# Substitutions in a helical minibinder against an ABM domain protein

The target is an ABM domain-containing protein from a Deltaproteobacteria bacterium, and the binder is a 71-residue minibinder. Every structure and binding outcome described here is a prediction from modeled complexes, not a measurement.

Target sequence: MSVKVAILAMVIGAVPAAPRSGGTTARIARVWNGQVSSARADEYERYLYDNGIKALRRTRGNLGAQMFRRAAGERAYFVVISYWPSEESIRAWAGENLTKTRMLPRDPEFLIDPETEVKHYVIAADER

Starting design: SLEKHLARFASILLDFQNDLDWIMYKVRKSGGGMSEEELAEMLREAVDELIRQLEELEREVEEDERRRRGQ

In silico complex, binder last:
Amino acid sequence: MSVKVAILAMVIGAVPAAPRSGGTTARIARVWNGQVSSARADEYERYLYDNGIKALRRTRGNLGAQMFRRAAGERAYFVVISYWPSEESIRAWAGENLTKTRMLPRDPEFLIDPETEVKHYVIAADER
Amino acid sequence: SLEKHLARFASILLDFQNDLDWIMYKVRKSGGGMSEEELAEMLREAVDELIRQLEELEREVEEDERRRRGQ
């Protein structure tokens, strides 16, 4: 098959829709941590839900997302766990540097001393 | 495949967008104390990394084409 024919076929054919989550088993958890002032915690929770959680769930390959919040004095601590079928699938969310923390557009307004890297975990057991 | 390469290209652009958001964080953290030279250096570093990733993708596309031609 010539390169010209292959290119034309790709241009004409629609890119297949990404598989929807729900039929594939999560194997990887991406665990993000962040902290904000307690005074802004409710505002950040809403922002992080609308722009982090919802965006994760719309991302090709994402199998789920959870947001956790804990208050400790002047700080509120957030954890977001996102679920994926493979570490490679995280590229659709994180870009080429898979473990680099993704900064959302307004995160600079809220985050205090954000971590530059995010850890990924193999899900060793899942009882829910 | 073209789908895989296009997905890789999209991932490279996400990486660059993320670099810009991190630069904004550093600007805000400085409280106006960052020099124009320092900002320019950070932007230059982000652009250099973008270019490096695009050049790597180009080499991969060329390598795949050579394999199809039987070389």

The binder lays its first helix along a mostly looped stretch of the target, from Arg91 to Thr116. Near the start of that helix, Arg8, Ser11, Ile12 and Asp15 gather around the target's Glu96. In the middle, Asn18 and Trp22 hydrogen bond to the target's backbone, and Asp19 pairs with its Lys100. Farther along, Met24, Tyr25 and Arg28 meet the target's Pro108. The second helix contributes only Gln53, which also touches Glu96.

Each design modifies the running best, initially the starting design, and is compared with it. Substitutions always refer to the binder.

## Design 1: S1Y and E3Q

Ser1, at the binder's tip, and Glu3, early in the first helix, have no steady contact with the target. The double variant is expected to bind on par with the running best.

Tyr1 and Gln3 find no lasting partners either, which probably explains the indifference, although the binder's Met24 slips off the target's Pro108. Neither substitution is kept.

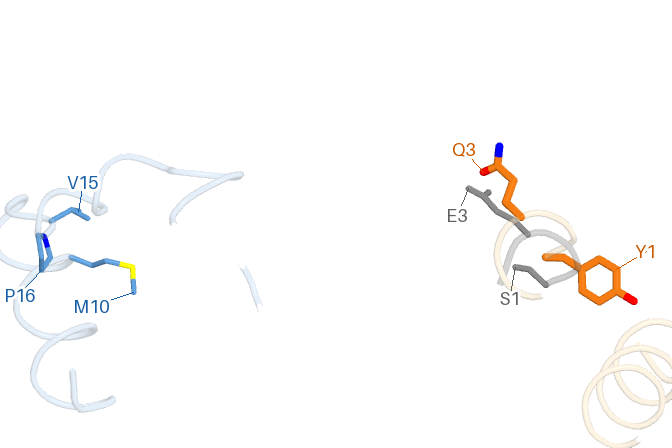
S1Y and E3Q with the target's Met10, Val15 and Pro16; in close-ups, old side chains are gray, new ones orange and target residues blue. Here and below, any dashes link polar atoms that lie close in one sampled model; a bond that most other predictions lack is treated as absent in the text.

## Design 2: R8K

Arg8 forms a salt bridge with the target's Glu96 but also sits near the like-charged Arg91. The predicted affinity with R8K is essentially unaltered.

Lys8 still rests against Glu96, without the salt bridge or the close approach to Arg91. Losing an attraction and a repulsion together may roughly cancel out. Arg8 stays.

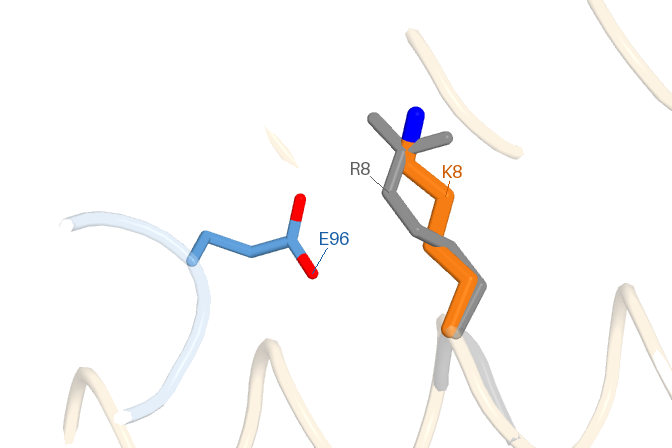
R8K beside the target's Glu96, with the old binder laid onto the new pose.

## Design 3: M24K

Met24, late in the first helix, lies against the target's Pro108. For binding to the target, M24K is predicted to be beneficial.

Lys24 hydrogen bonds to the backbone of the target's Pro105, and the binder's Arg8 is no longer close to Arg91. An exposed backbone carbonyl suits lysine's amino group, so this bond plausibly offers more than methionine's nonpolar contact. M24K is carried forward.

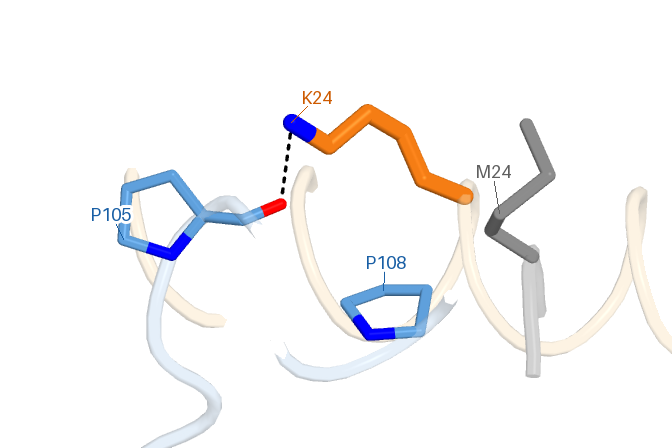
M24K with the target's Pro105 and Pro108.

## Design 4: N18Q and K24R

Asn18 hydrogen bonds to the backbone of the target's Thr101 and Met103 and leans on Arg102, while Lys24 bonds to Pro105. Placed in the running best, N18Q and K24R shift predicted binding very unfavorably.

The variant cannot be placed reliably on the target. Glutamine's extra carbon could spoil closely spaced hydrogen bonds, but the bulkier arginine may also contribute. Both are dropped.

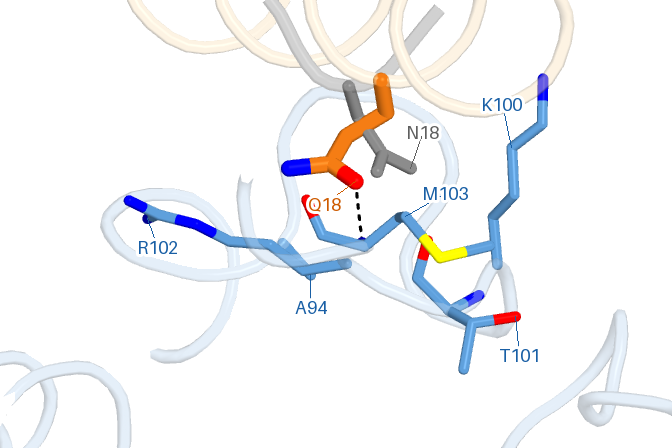
N18Q with the target's Ala94, Lys100, Thr101, Arg102 and Met103.

## Design 5: A10R and M42L

Neither Ala10 in the first helix nor Met42 in the second makes steady contact with the target. This variant is predicted to bind more strongly than the running best.

Arg10 reaches the backbone of the target's Ala92 with a hydrogen bond, while Leu42 stays off the interface and Arg8 returns to the vicinity of Arg91. The new bond is a possible explanation, but an indirect effect of leucine on the binder's fold cannot be excluded. Both are carried forward.

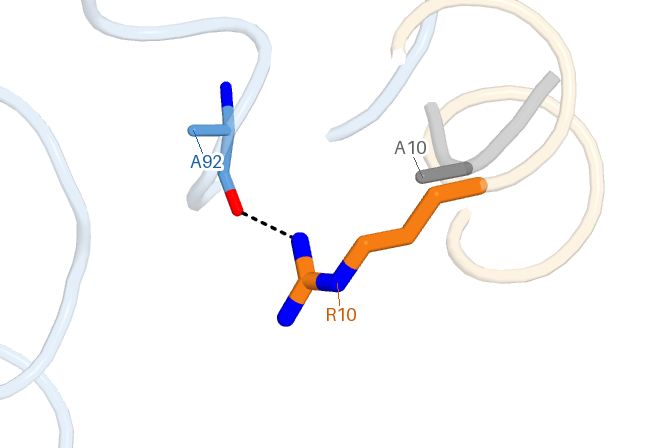
A10R with the target's Ala92.

## Design 6: I12F

Ile12 sits against the target's Glu96. With I12F, the computed affinity remains about the same.

Phe12 touches the same residue. The binder's Leu14 gains contact with Ala92 and Gly95, while Arg8 and Gln53 stop packing against Glu96. The larger ring seems to redistribute contacts without net benefit, and Ile12 is retained.

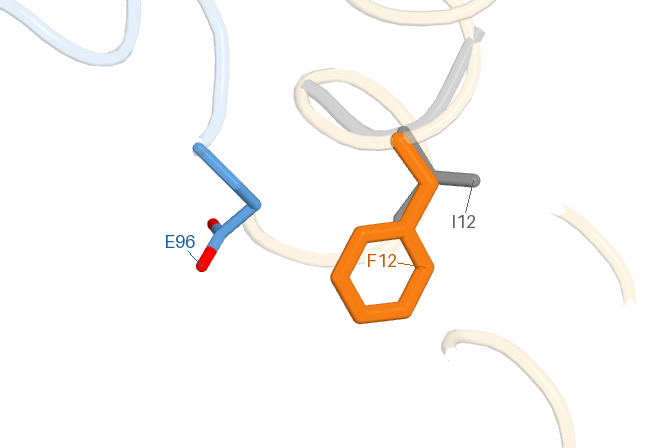
I12F next to the target's Glu96.

## Design 7: W22Y

Trp22 spans the target's Lys100, Thr101, Met103 and Pro114 to Thr116, and hydrogen bonds to the backbone of Thr101. W22Y is predicted to be severely harmful to binding.

No trustworthy binding arrangement emerges. Tyrosine is aromatic and can donate a hydrogen bond, but its single ring probably cannot cover both stretches of loop while placing that donor where tryptophan does. Trp22 stays.

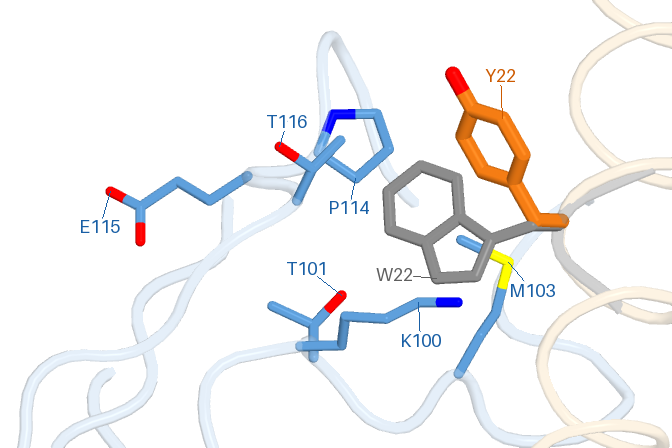
W22Y with the target's Lys100, Thr101, Met103, Pro114, Glu115 and Thr116.

## Design 8: R28V

Arg28, at the far end of the binding face, touches the target's Pro108 and Glu109 and hydrogen bonds to the Pro108 backbone. R28V leaves modeled binding about where it was.

Val28 keeps only the nonpolar contact with Pro108. Arginine's hydrogen bond may be worth little at this edge, where water can compete for it. The substitution is not adopted.

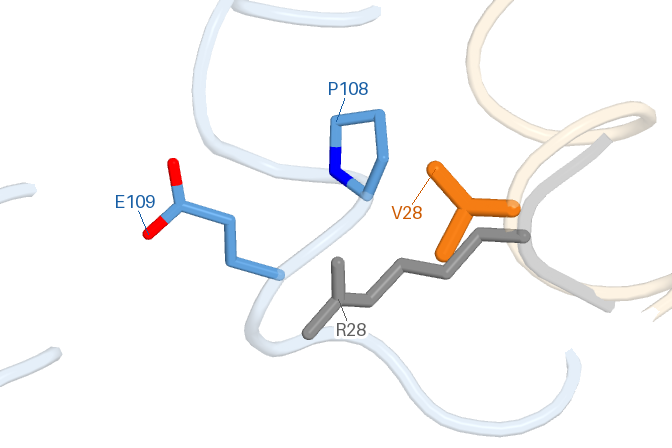
R28V with the target's Pro108 and Glu109.

## Design 9: N18W

Asn18, which bridges the backbone of the target's Thr101 and Met103, is now replaced on its own. The N18W variant is expected to bind far more weakly than the running best.

Its position on the target is uncertain. A small amide can both donate and accept hydrogen bonds, whereas tryptophan is bulky and cannot reproduce that pattern. Along with the N18Q design, this suggests a site with little spare room. Asn18 is retained.

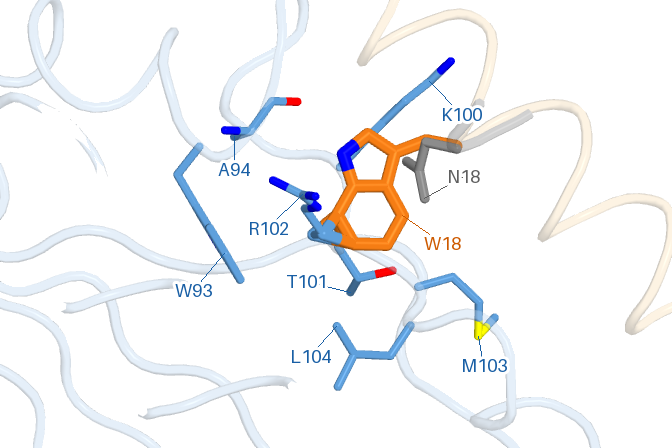
N18W amid the target's Trp93, Ala94 and Lys100 to Leu104.

## Design 10: D15Q and Y25N

Asp15 lies against the target's Gly95 and Glu96 and hydrogen bonds to the backbone of Glu96 and Asn97. Tyr25 covers its Met103, Pro108 and Pro114. With D15Q and Y25N, predicted affinity is badly compromised.

The model gives no dependable complex. Glutamine may be too long beside the loop, and asparagine cannot supply tyrosine's broad surface, so either could be responsible. Neither is kept.

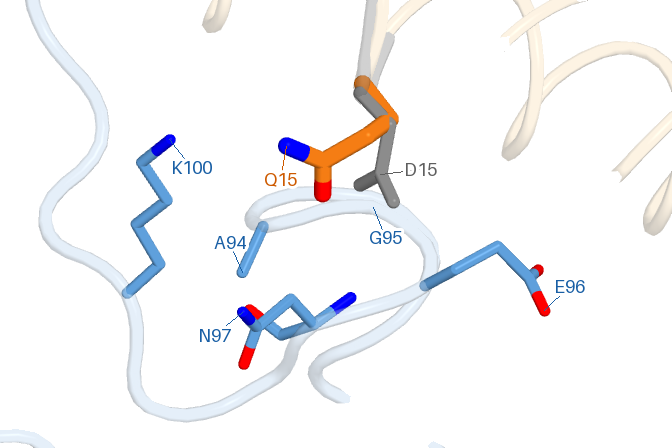
D15Q with the target's Ala94 to Asn97 and Lys100, with the variant laid onto the earlier design's pose.

## Design 11: R10E

Arg10 donates a hydrogen bond to the backbone of the target's Ala92. Reversing its charge with R10E is expected to harm binding.

Glu10 only grazes the target's Arg60, and the binder's Lys24 loses its bond to Pro105. Glutamate cannot donate to a backbone carbonyl, and its brush with an opposite charge apparently does not compensate. Arg10 stays.

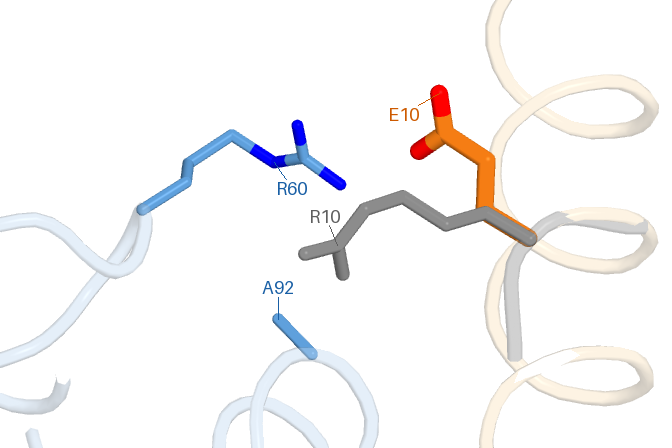
R10E with the target's Arg60 and Ala92.

## Design 12: D21E

Asp21, in the middle of the binding face, rests on the target's Met103. Introducing D21E produces no clear shift in predicted binding.

Glu21 extends to Pro105 as well as Met103, but forms no hydrogen bond. A little more reach with the same acidic group seems to add little, and the substitution is set aside.

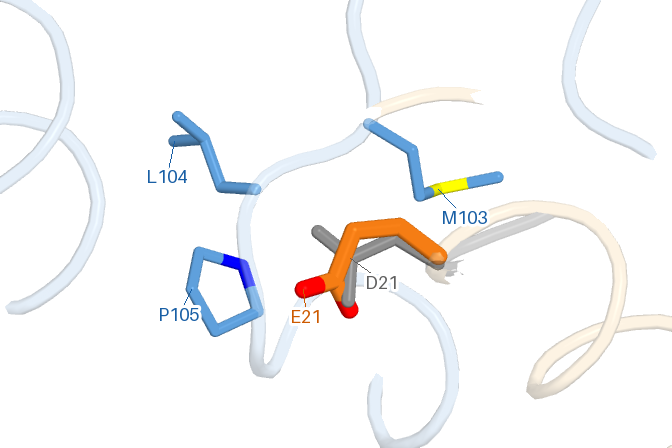
D21E with the target's Met103, Leu104 and Pro105.

## Design 13: S11T and W22T

Ser11 nestles against the target's Arg91, Gly95 and Glu96, hydrogen bonding to both the backbone and side chain of Glu96. Trp22 spans the loops around Thr101 and Pro114. The double threonine variant is predicted to bind much more weakly than the running best.

No credible pose is found. Given the result with tyrosine, losing tryptophan could be enough to explain this, so whether position 11 tolerates an extra methyl group remains open. Both are discarded.

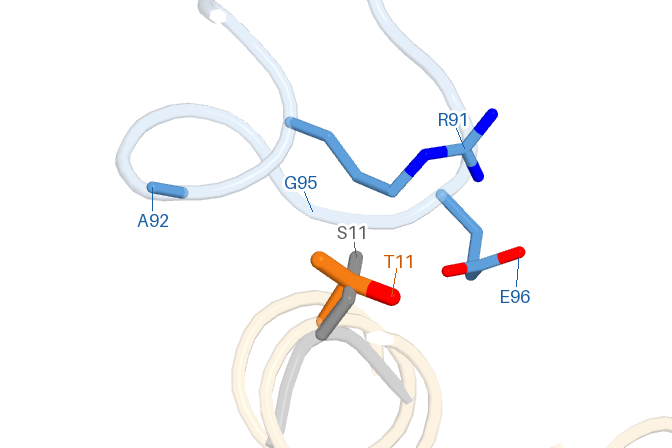
S11T with the target's Arg91, Ala92, Gly95 and Glu96, with the variant laid onto the earlier design's pose.

## Design 14: Q17E and D21N

Gln17, in the first helix, has no steady target partner, and Asp21 touches the target's Met103. With Q17E and D21N, the predicted affinity is improved.

Glu17 remains unengaged, while Asn21 keeps the contact with Met103 and adds a hydrogen bond to its backbone. An amide can donate where aspartate and glutamate cannot, making Asn21 the likelier contributor, though it is not tested alone. The gain comes despite Arg10 losing its bond to Ala92. Both substitutions are carried forward.

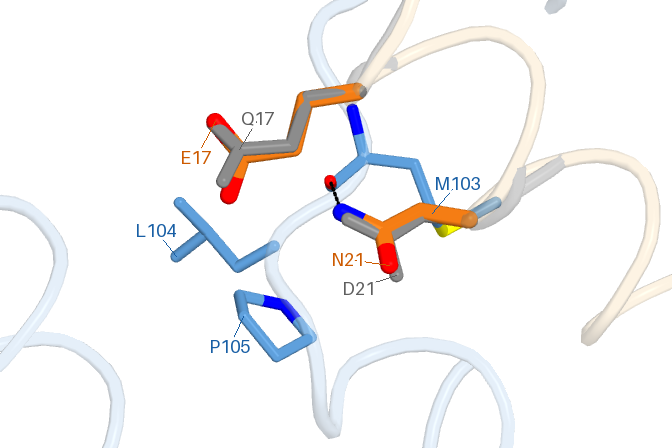
D21N and Q17E with the target's Met103, Leu104 and Pro105.

## Design 15: D15S

Asp15 contacts the target's Gly95 and Glu96 and bonds to the backbone of Glu96 and Asn97. For binding, D15S is computed to be beneficial.

Ser15 keeps the contact and backbone bond with Glu96 but gives up the rest, and the binder's Ser11 also loses some contact. The gain therefore does not seem to come from added interactions. More likely, a small neutral hydroxyl fits the loop without holding a negative charge beside Glu96. D15S is carried forward.

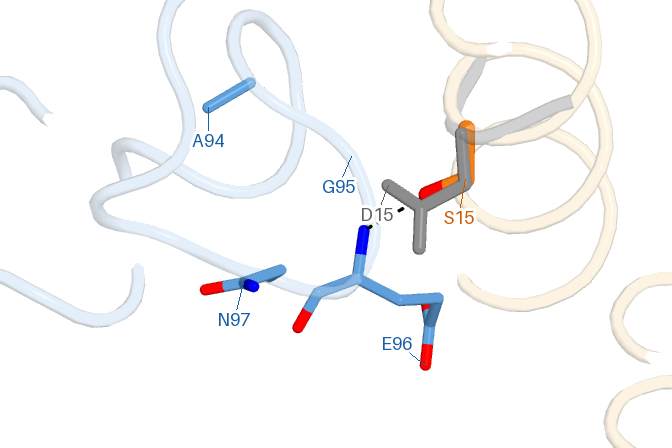
D15S with the target's Ala94, Gly95, Glu96 and Asn97.

## Design 16: S15I and K24F

Ser15 hydrogen bonds to the backbone of the target's Glu96. Lys24 does the same at Pro105 and also touches Pro108. Together, S15I and K24F move predicted binding sharply in the unfavorable direction.

Ile15 lies against Gly95 and Glu96, and Phe24 against Pro108, but both backbone bonds disappear, as does the salt bridge from the binder's Arg8 to Glu96. Nonpolar contact appears to be a poor replacement, although the loss cannot be divided between the two sites. Neither is kept.

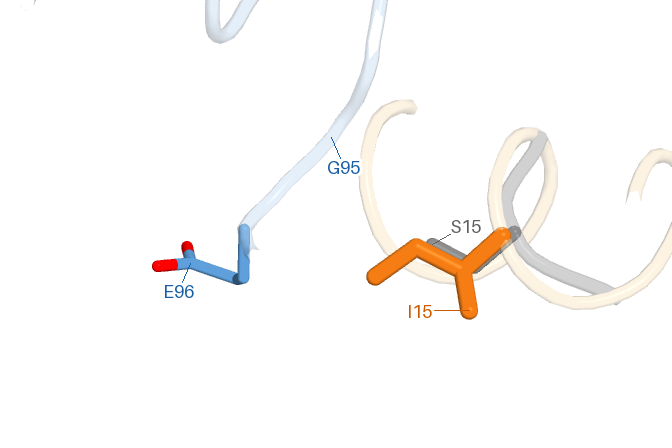
S15I with the target's Gly95 and Glu96, with the old binder laid onto the new pose.

## Design 17: L14E

Leu14 makes a nonpolar contact with the target's Ala92. The L14E variant is expected to show weaker binding than the running best.

Glu14 forms a salt bridge with the target's Arg102, while the binder's Ser11 shifts from Gly95 to the backbone of Arg91. The new ion pair may not repay the lost hydrophobic contact and the cost of drawing a charge out of water. Leu14 stays.

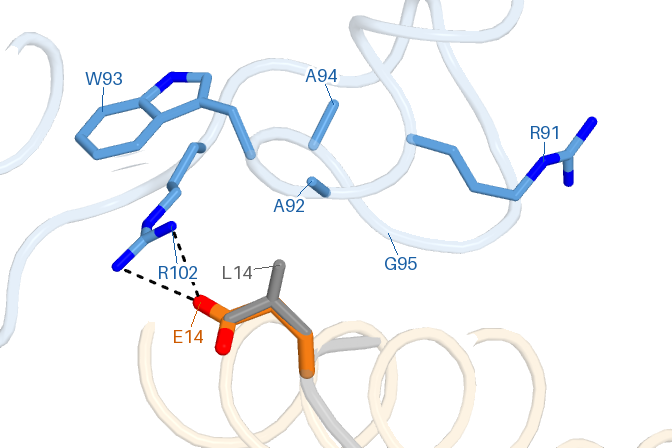
L14E with the target's Arg91 to Gly95 and Arg102.

## Design 18: E3F and D19A

Glu3 has no steady contact with the target, whereas Asp19 forms a salt bridge with its Lys100. The modeled affinity with E3F and D19A is heavily compromised.

The variant has no well-defined place on the target. Removal of the salt bridge is the more obvious suspect, but this design alone cannot clear Phe3. Both are dropped.

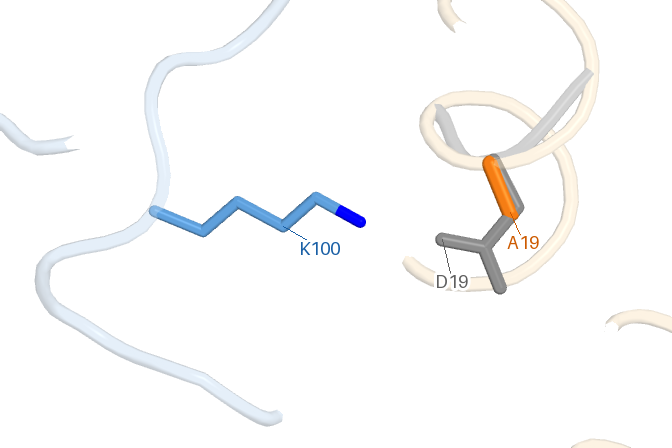
D19A and the target's Lys100, with the variant laid onto the earlier design's pose.

## Design 19: D19T

Asp19, the partner of the target's Lys100, is now changed by itself. D19T is predicted to do great harm to binding.

Thr19 makes no lasting contact. The binder's Trp22 also loses its hydrogen bond to Thr101, and Ser11 its contact with Arg91. As with alanine, the negative charge is gone, suggesting that the salt bridge helps hold this loop against the helix. Asp19 is retained.

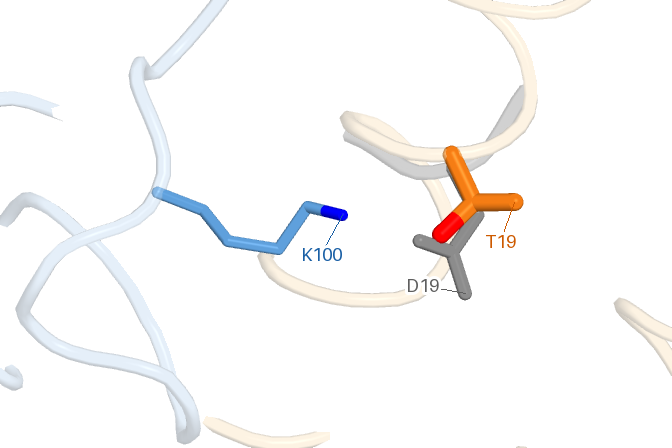
D19T with the target's Lys100.

## The final design

The overall best is design 15, which carries A10R, D15S, Q17E, D21N, M24K and M42L. It is predicted to bind far better than the starting design, with a confidently modeled interface.

Final sequence: SLEKHLARFRSILLSFENDLNWIKYKVRKSGGGMSEEELAELLREAVDELIRQLEELEREVEEDERRRRGQ

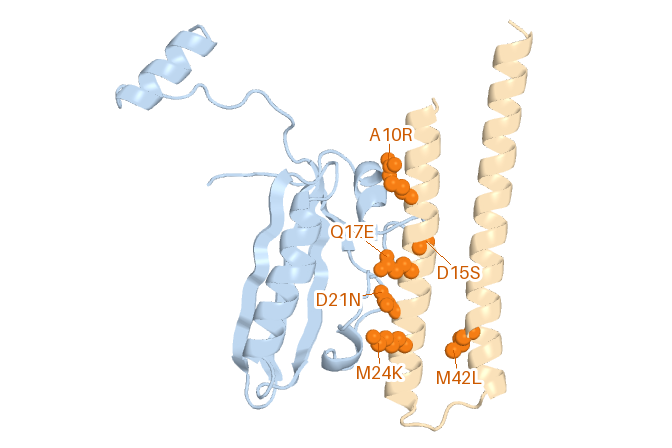
The final complex, with the target pale blue, the binder pale orange and side chains that differ from the start as orange spheres.

## What this target wants from a binder

The predictions favor a helix whose side chains hydrogen bond to the target's exposed loop backbone. The most sensitive binder positions tested singly are central: a compact amide at Asn18, an acid at Asp19 facing the target's Lys100, and a large indole at Trp22 spanning two stretches of loop.

Around that core, they favor a small neutral serine at 15, a nonpolar leucine at 14 and a lysine at 24 that reaches the target's Pro105. Asparagine at 21 also looks useful, though it arrives alongside Glu17. Arginine at 10 fares better than glutamate, but its final contacts do not explain why: it lacks the bond to Ala92 and sits near the like-charged Arg60. Ser11 and Tyr25 make extensive contacts, yet neither is tested alone. Positions 8, 12 and 28 tolerate the replacements tried.

The models argue against adding bulk at 18, shrinking 22, neutralizing 19, putting glutamate at 10 or 14, and making 15 and 24 hydrophobic together. A new salt bridge or a larger side chain is no guarantee of a predicted gain, especially when it displaces a contact that already suits the target.